The surface this binder covered was a short loop, the end of the helix leading into it, and a few neighbouring side chains, a patch where arginines lay among aromatic rings. It belongs to small ribosomal subunit protein uS4 from Methanospirillum hungatei JF-1, and the binder was a nanobody of 123 residues.

Here is the target: MGYPGKNHKQYQTPKRPFELSRIEEETRLVIEYGLRNKREVWIAKGALRKYRKAAREIIALQSTGSEQARVERKKDELIGSLQRSGMLSENADIDDVLALKVEQQLDRRLQTQVYRRGFARSPKQARQFITHGHIAIGGRRVTIPGYTVSAKEQEEISYAGSSPLVSDIHSERQRIAKVGR

And here is the starting nanobody: QLQLVESGGGLVQAGGSLRLSCTASGFAAAMGWFRQGPGKEREFVASIIVPQGITYYADSVKGRFTISRDNAKNTLYLQMNSLKSEDTAVYYCAAGKRIRDFSLTEESDFDYWGKGTRVTVSS

Structure prediction before any mutation:
């Protein structure tokens, strides 16, 4: 029978693998989303932490059973805000806020929307188009790659100043669209 | 909910021409045409990356068909020239709200589909 009182350190191996995995993940996100640096990832993670904190507070208040009308109003405000920003679907509940991933926040960046909606061939090109003033939302030029695009605004993205017309009805329009080939 | 409405199908003689139209109810990043002939699997015909105007064609239609788009009307066109009996099919308009990759030749590249319009090429 061993004697009580002897402590064995469990050494720090799990912490180091977690830190390396996080660094590798952040590097992948920078490359995949065409970000300038890891600070842009940290900004997105910060927003996500705020949403998750608000959701945990609501869940805790629900468990107390008091002031349920006020708690439901707070829940509806949080979920509604995230739905309007394009982070959550119309059928979302509070648990979906806890399940949000940083990629969903990065998807709301104008840079990401410009690339994924076909205005640019890469996230890096999307960033260049935005900073050079080639992109508009609702007809107004936006030059900030990290601008958070709402669900409504994503349908209003366009090229600024003009749109190329690609039409098979008018040979003049079709010739213009194909000249750059 | 993006809705697609095709029109312009019909009966045409071999060697003739026909133009199909597809009107979208909102923004589409990618649009395309697929067709299903009698007893065959649905196959790719042509597609376009809408904002950039980049086009793709199946080998069987290259040089005869032209895909184009009127951005003001949200309308996709397929101009079909030098039609052959092998072009007889139901033609489907397809669309996607985002680009997943830039190949655009597979059904999985498109999330929204029209009901189709029938094209019959007689000899």
């Amino acid at each position: 029978m061993g004697y009580p009182g002897k402590n064995h350190k469990q050494y720090q191996t799990p912490k180091r693998p977690f830190e390396l995995s996080r660094i590798e993940e952040e590097t992948r996100l920078v490359i995949e989303y065409g970000l300038r640096n890891k600070r842009e990832v940290w900004i997105a993670k910060g927003a996500l932490r705020k949403y998750r904190k608000a959701a945990r507070e609501i869940i805790a208040l629900q468990s107390t059973g008091s002031e349920q009308a006020r708690v439901e109003r707070k829940k509806d405000e949080l979920i509604g805000s995230l739905q309007r920003s394009g982070m959550l679907s119309e059928n979302a509940d509070i648990d979906d806020v806890l399940a949000l991933k940083v990629e969903q926040q990065l998807d709301r960046r104008l840079q990401t929307q410009v690339y994924r909606r076909g205005f640019a061939r890469s996230p890096k090109q999307a960033r260049q188009f935005i900073t050079h003033g080639h992109i508009a939302i609702g007809g107004r030029r936006v030059t900030i790659p990290g601008y958070t695009v709402s669900a409504k605004e994503q349908e209003e993205i366009s090229y600024a100043g003009s749109s190329p017309l690609v039409s098979d009805i008018h040979s003049e329009r079709q010739r213009i669209a194909k000249v750059g080939r | 909910q993006l809705q697609l409405v095709e029109s312009g199908g019909g009966l045409v003689q071999a060697g003739g021409s026909l133009r199909l139209s597809c009107t979208a109810s909102g923004f589409a990043a990618a649009m395309g045409w697929f067709r299903q002939g009698p007893g065959k699997e649905r196959e790719f015909v042509a597609s376009i990356i809408v904002p950039q105007g980049i086009t793709y064609y199946a080998d069987s239609v290259k040089g005869r068909f032209t895909i184009s788009r009127d951005n003001a009307k949200n309308t996709l066109y397929l101009q079909m020239n030098s039609l052959k009996s092998e072009d007889t099919a139901v033609y489907y308009c397809a669309a996607g709200k985002r680009i997943r990759d830039f190949s655009l030749t597979e059904e999985s590249d498109f999330d929204y589909w029209g009901k189709g319009t029938r094209v019959t090429v007689s000899s």

Numbering runs sequentially along each chain and follows no antibody scheme. Every structure, gain, loss and neutral effect you will meet was a computational estimate, not a measurement.

On the target, the helix ended in Y115, R116 and R117, and the loop ran through G118, F119, A120 and R121. The binder's F27 and A29 rested on R117, while its I49, P51 and Q52 gathered around G118. Its R98 and I99 met R116, and its F102 lay against Y115 and R121. Each step began from the best design so far, which I'll call the template.

## Step 1: Q52H

Due to Q52H, the predicted interaction was severely undermined. The binder's glutamine had hydrogen bonded to the backbone of target G118 and lain along G118, F119 and A120. With histidine, the binder had no reliable placement. Perhaps a rigid ring could not follow the loop as the flexible amide had.

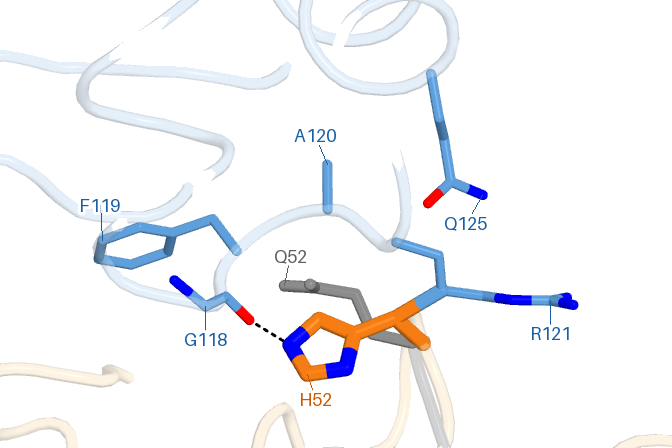
Q52H near target G118, F119 and A120, with the old binder laid onto the new pose, the old side chain gray, the new one orange and target residues blue. These views use one predicted model apiece and draw its polar contacts as dashes; the text follows the consensus of the predictions, so the two can differ.

## Step 2: I48K

Carrying I48K, the binder was expected to bind the target far less readily. Its I48 had made no steady contact with the target, so lost contacts don't explain why the pose became uncertain. One possibility is that a charge in place of a hydrophobic side chain disturbed the support for neighbouring I49.

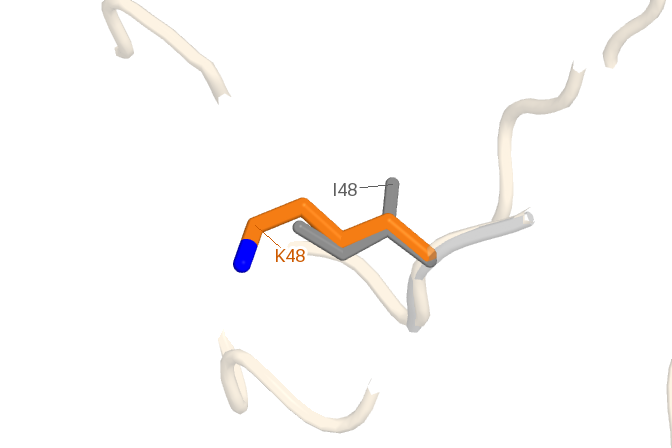
I48K, with the old binder laid onto the new pose and no target residue close enough to draw.

## Step 3: P51G

Relative to the template, P51G weakened the modelled association. The binder's proline had sat against target G118, F119 and Y159, and with glycine no convincing pose emerged. Glycine removes the ring and frees the backbone, and this particular template may have depended on the packing or the stiffness.

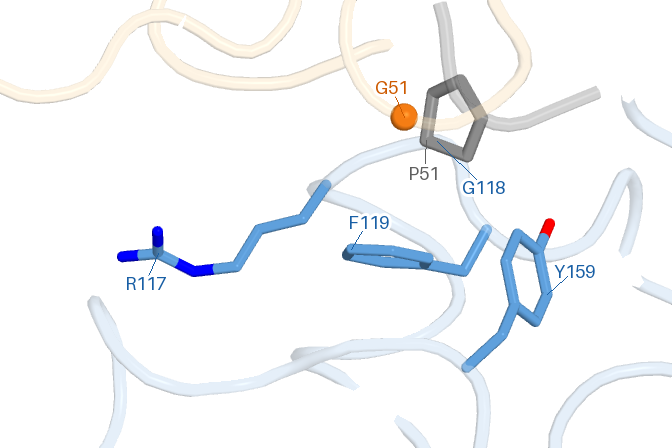
P51G beside target R117, G118, F119 and Y159.

## Step 4: R100Y

Variant R100Y, set against the target, gave a gain in predicted affinity. The binder's arginine had found no steady partner, whereas tyrosine leaned on target R116. The pose shifted, and binder R98 gained a salt bridge to target D107. Trading a positive charge for a ring plausibly suited this arginine-rich patch. Y100 became part of the template.

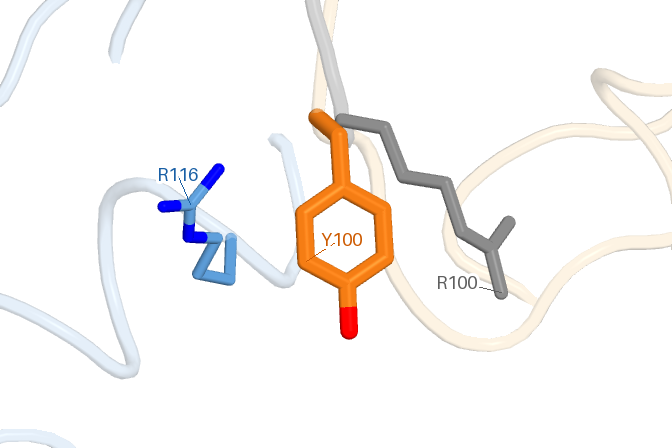
R100Y beside target R116.

## Step 5: R98E and S103D

The next variant paired R98E with S103D, and the computed verdict was strongly destabilizing for binding. Binder R98 had bridged to target D107 and touched R116 despite their like charges, while binder S103 had no lasting contact. You might expect acids to suit a basic patch, yet the binder could not be placed with confidence. Repulsion between E98 and D107 is a candidate, but we cannot separate the two changes.

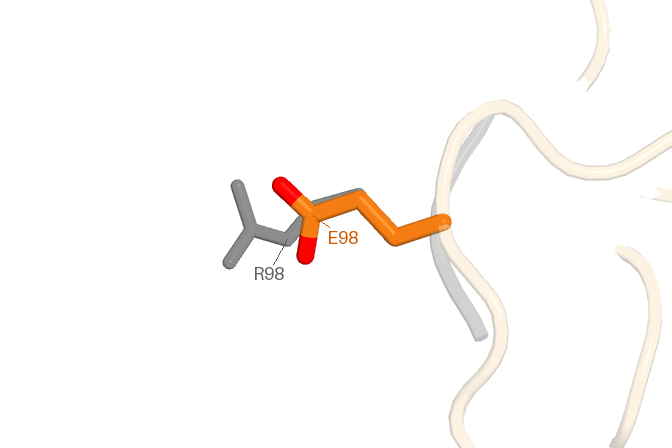
R98E, with the old binder laid onto the new pose and no target residue near enough to draw.

## Step 6: P51G

When P51G was introduced into the template that now carried Y100, predicted binding declined steeply. The proline had still been touching target G118, F119 and Y159, and without it the pose was again uncertain. Whatever Y100 contributed, it apparently did not make the proline dispensable.

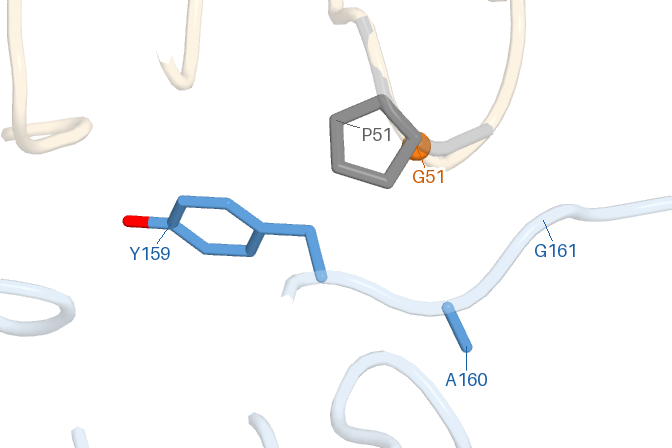
P51G near target Y159, A160 and G161, with the old binder laid onto the new pose.

## Step 7: I54S

Due to I54S, the modelled interaction was undermined. The binder's isoleucine had rested on target R121. In a shifted pose, serine instead hydrogen bonded to the backbone of target I176 and A177. Binder Q52, T55 and Y100 picked up contacts with target I176, R181 and Y115 respectively, while binder F102 came off Y115. The new hydrogen bonds seemingly did not repay the packing lost at R121 and Y115.

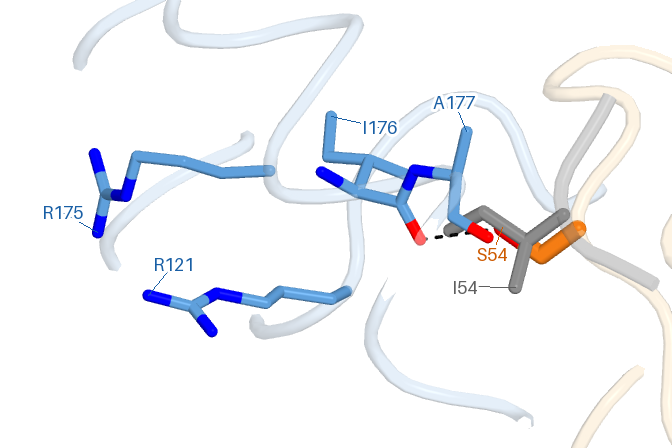
I54S with target R121, R175, I176 and A177.

## Step 8: Q52P and F102D

With Q52P and F102D together, the binder was predicted to bind far less readily, and no dependable pose remained. Proline removed the amide that had bonded to target G118, and aspartate put a small charged group where a ring had covered target Y115 and R121. Either change could have been responsible.

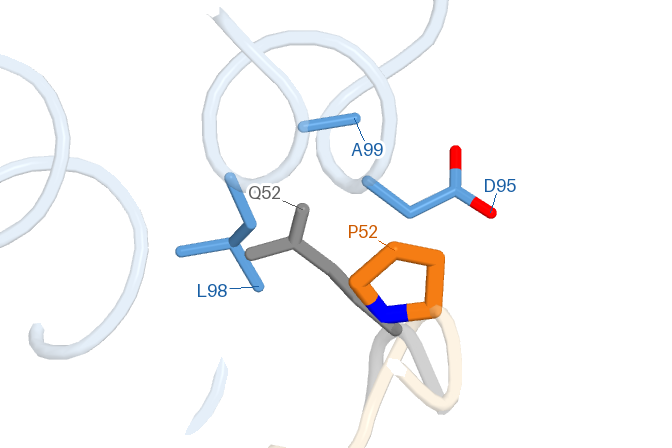
Q52P near target D95, L98 and A99, with the old binder laid onto the new pose.

## Step 9: Q52I and R98W

Relative to the template, Q52I with R98W greatly strengthened the predicted association. The pose shifted, and binder I52 made a backbone-to-backbone hydrogen bond with target G118 while lying against F119 and A120. At binder position 98 the salt bridge was gone, but tryptophan spread across target D107, T112, Q113, R116 and R117.

The backbones of binder I99 and Y100 also gained hydrogen bonds to target R116, although Y100 lost its packing there and binder F102 left target R121. A broad, neutral ring may have fitted the helix while relieving the repulsion from R116, but the credit belongs to the pair. Both changes entered the template.

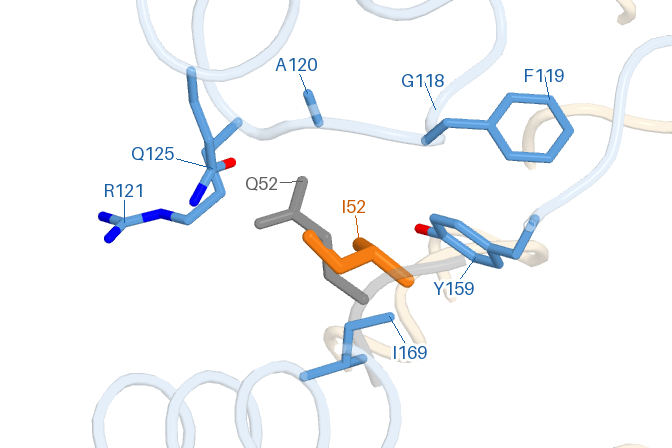
Q52I among target residues including G118, F119, A120 and Y159.

## Step 10: F27W

Variant F27W showed essentially no change in computed affinity. Tryptophan lay on target R117 and F119, just as phenylalanine had. Binder Y57 and G63 gained contacts at the target's C-terminal end, while binder I52 lost target A120 and binder W98 lost target R117. These may have cancelled out, and the template kept F27.

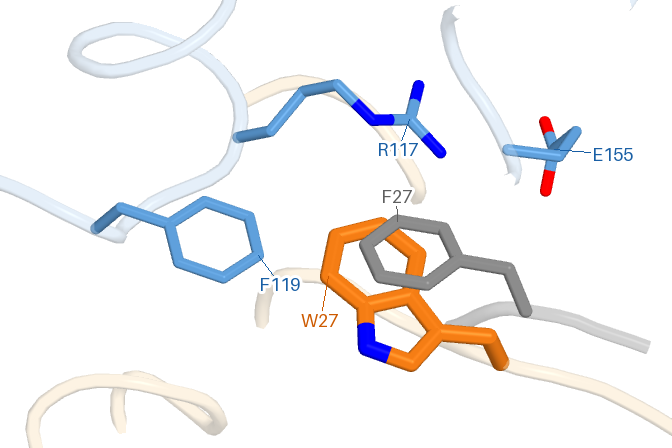
F27W beside target R117, F119 and E155.

## Step 11: I52P

For the change I52P, the predicted verdict was heavily destabilizing for binding, with no trustworthy placement. Remember that binder I52 had held target G118 through its backbone and touched F119 and A120. Proline lacks a backbone NH and restricts the chain's shape, so it probably could not preserve that arrangement.

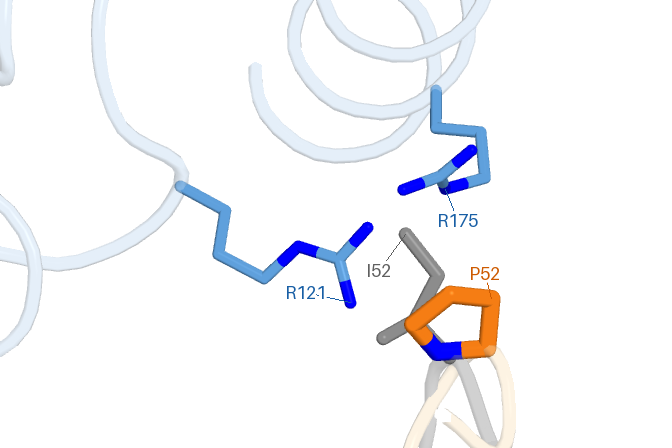
I52P near target R121 and R175, with the old binder laid onto the new pose.

## Step 12: F102Y

When F102Y was introduced into the template, modelled binding declined sharply. The binder's phenylalanine had rested against target Y115, and one added hydroxyl left the pose in doubt. The hydroxyl may have lacked room or a partner, though the contacts don't settle that.

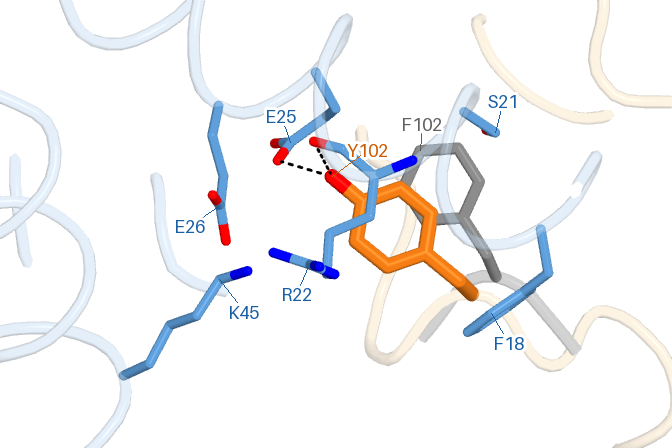
F102Y near target residues including F18, R22 and E25, with the old binder laid onto the new pose.

## Step 13: P51G

Due to P51G, now alongside I52, W98 and Y100, the predicted interaction was slightly reinforced. Glycine only grazed target G118, F119 and Y159, where proline had packed. But the pose shifted, bringing binder F27 against target E155 and giving binder K97 a salt bridge to that same glutamate.

This change had lost on both earlier templates. Perhaps, with I52 and W98 in place, flexibility allowed a useful adjustment without unsettling the whole interface. G51 was carried forward.

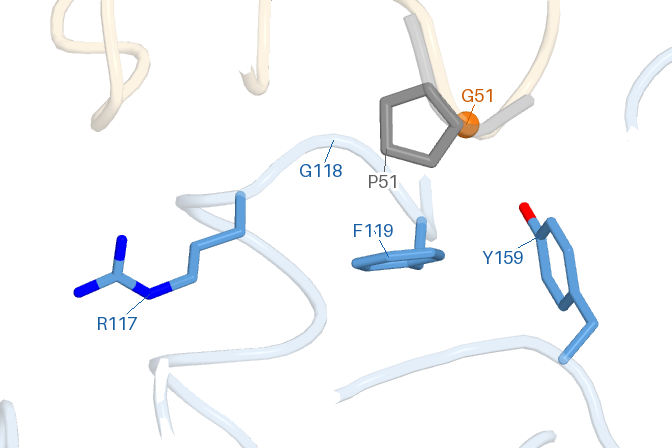
P51G with target R117, G118, F119 and Y159.

## Step 14: W98E

Bearing W98E, the binder was expected to bind much less readily. Its tryptophan had covered target D107, T112, Q113, R116 and R117, and with glutamate there was no credible pose. The likely costs were losing that broad surface and setting an acid near D107, which would also fit step 5.

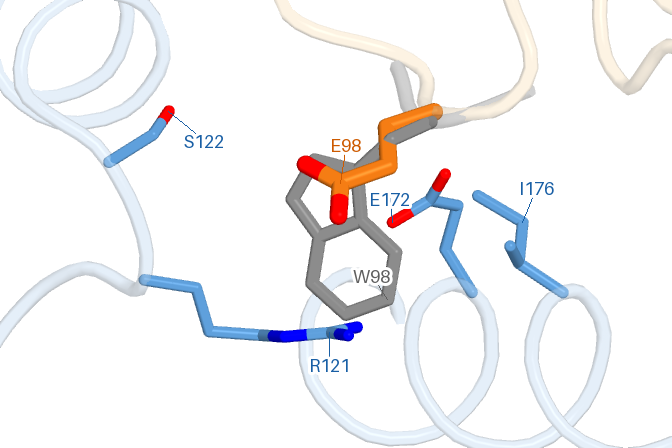
W98E near target R121, S122, E172 and I176, with the old binder laid onto the new pose.

## The resulting design

The best design overall came from step 13 and carried P51G, Q52I, R98W and R100Y. Its predicted binding was far better than that of the start, with moderate confidence in the modelled interface.

Here is its sequence: QLQLVESGGGLVQAGGSLRLSCTASGFAAAMGWFRQGPGKEREFVASIIVGIGITYYADSVKGRFTISRDNAKNTLYLQMNSLKSEDTAVYYCAAGKWIYDFSLTEESDFDYWGKGTRVTVSS

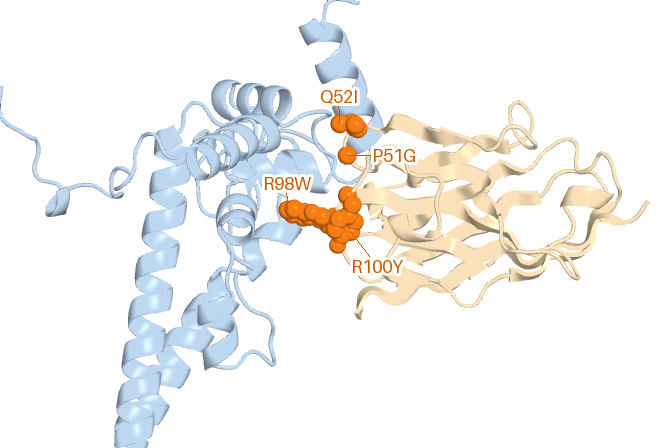
The whole final complex, with the target pale blue, the binder pale orange and the side chains that differ from the start as orange spheres.

So what did this target want from a binder? Along the target's helix, the predictions favored aromatic side chains: tryptophan at binder position 98, tyrosine at 100, and phenylalanine at 102 against target Y115, with the backbone of binder residues 97 to 100 bonding to target R116 and R117. Along the target's loop, they favored isoleucine at binder 52, which arrived together with W98, and isoleucine at 54 against target R121. Either phenylalanine or tryptophan served at binder 27, and binder K97 paired with target E155. Glycine at 51 was favored only slightly, and only once I52 and W98 were present.

The predictions argued against lysine at binder 48, histidine or proline at 52, serine at 54, glutamate at 98, and even the modest switch to tyrosine at 102.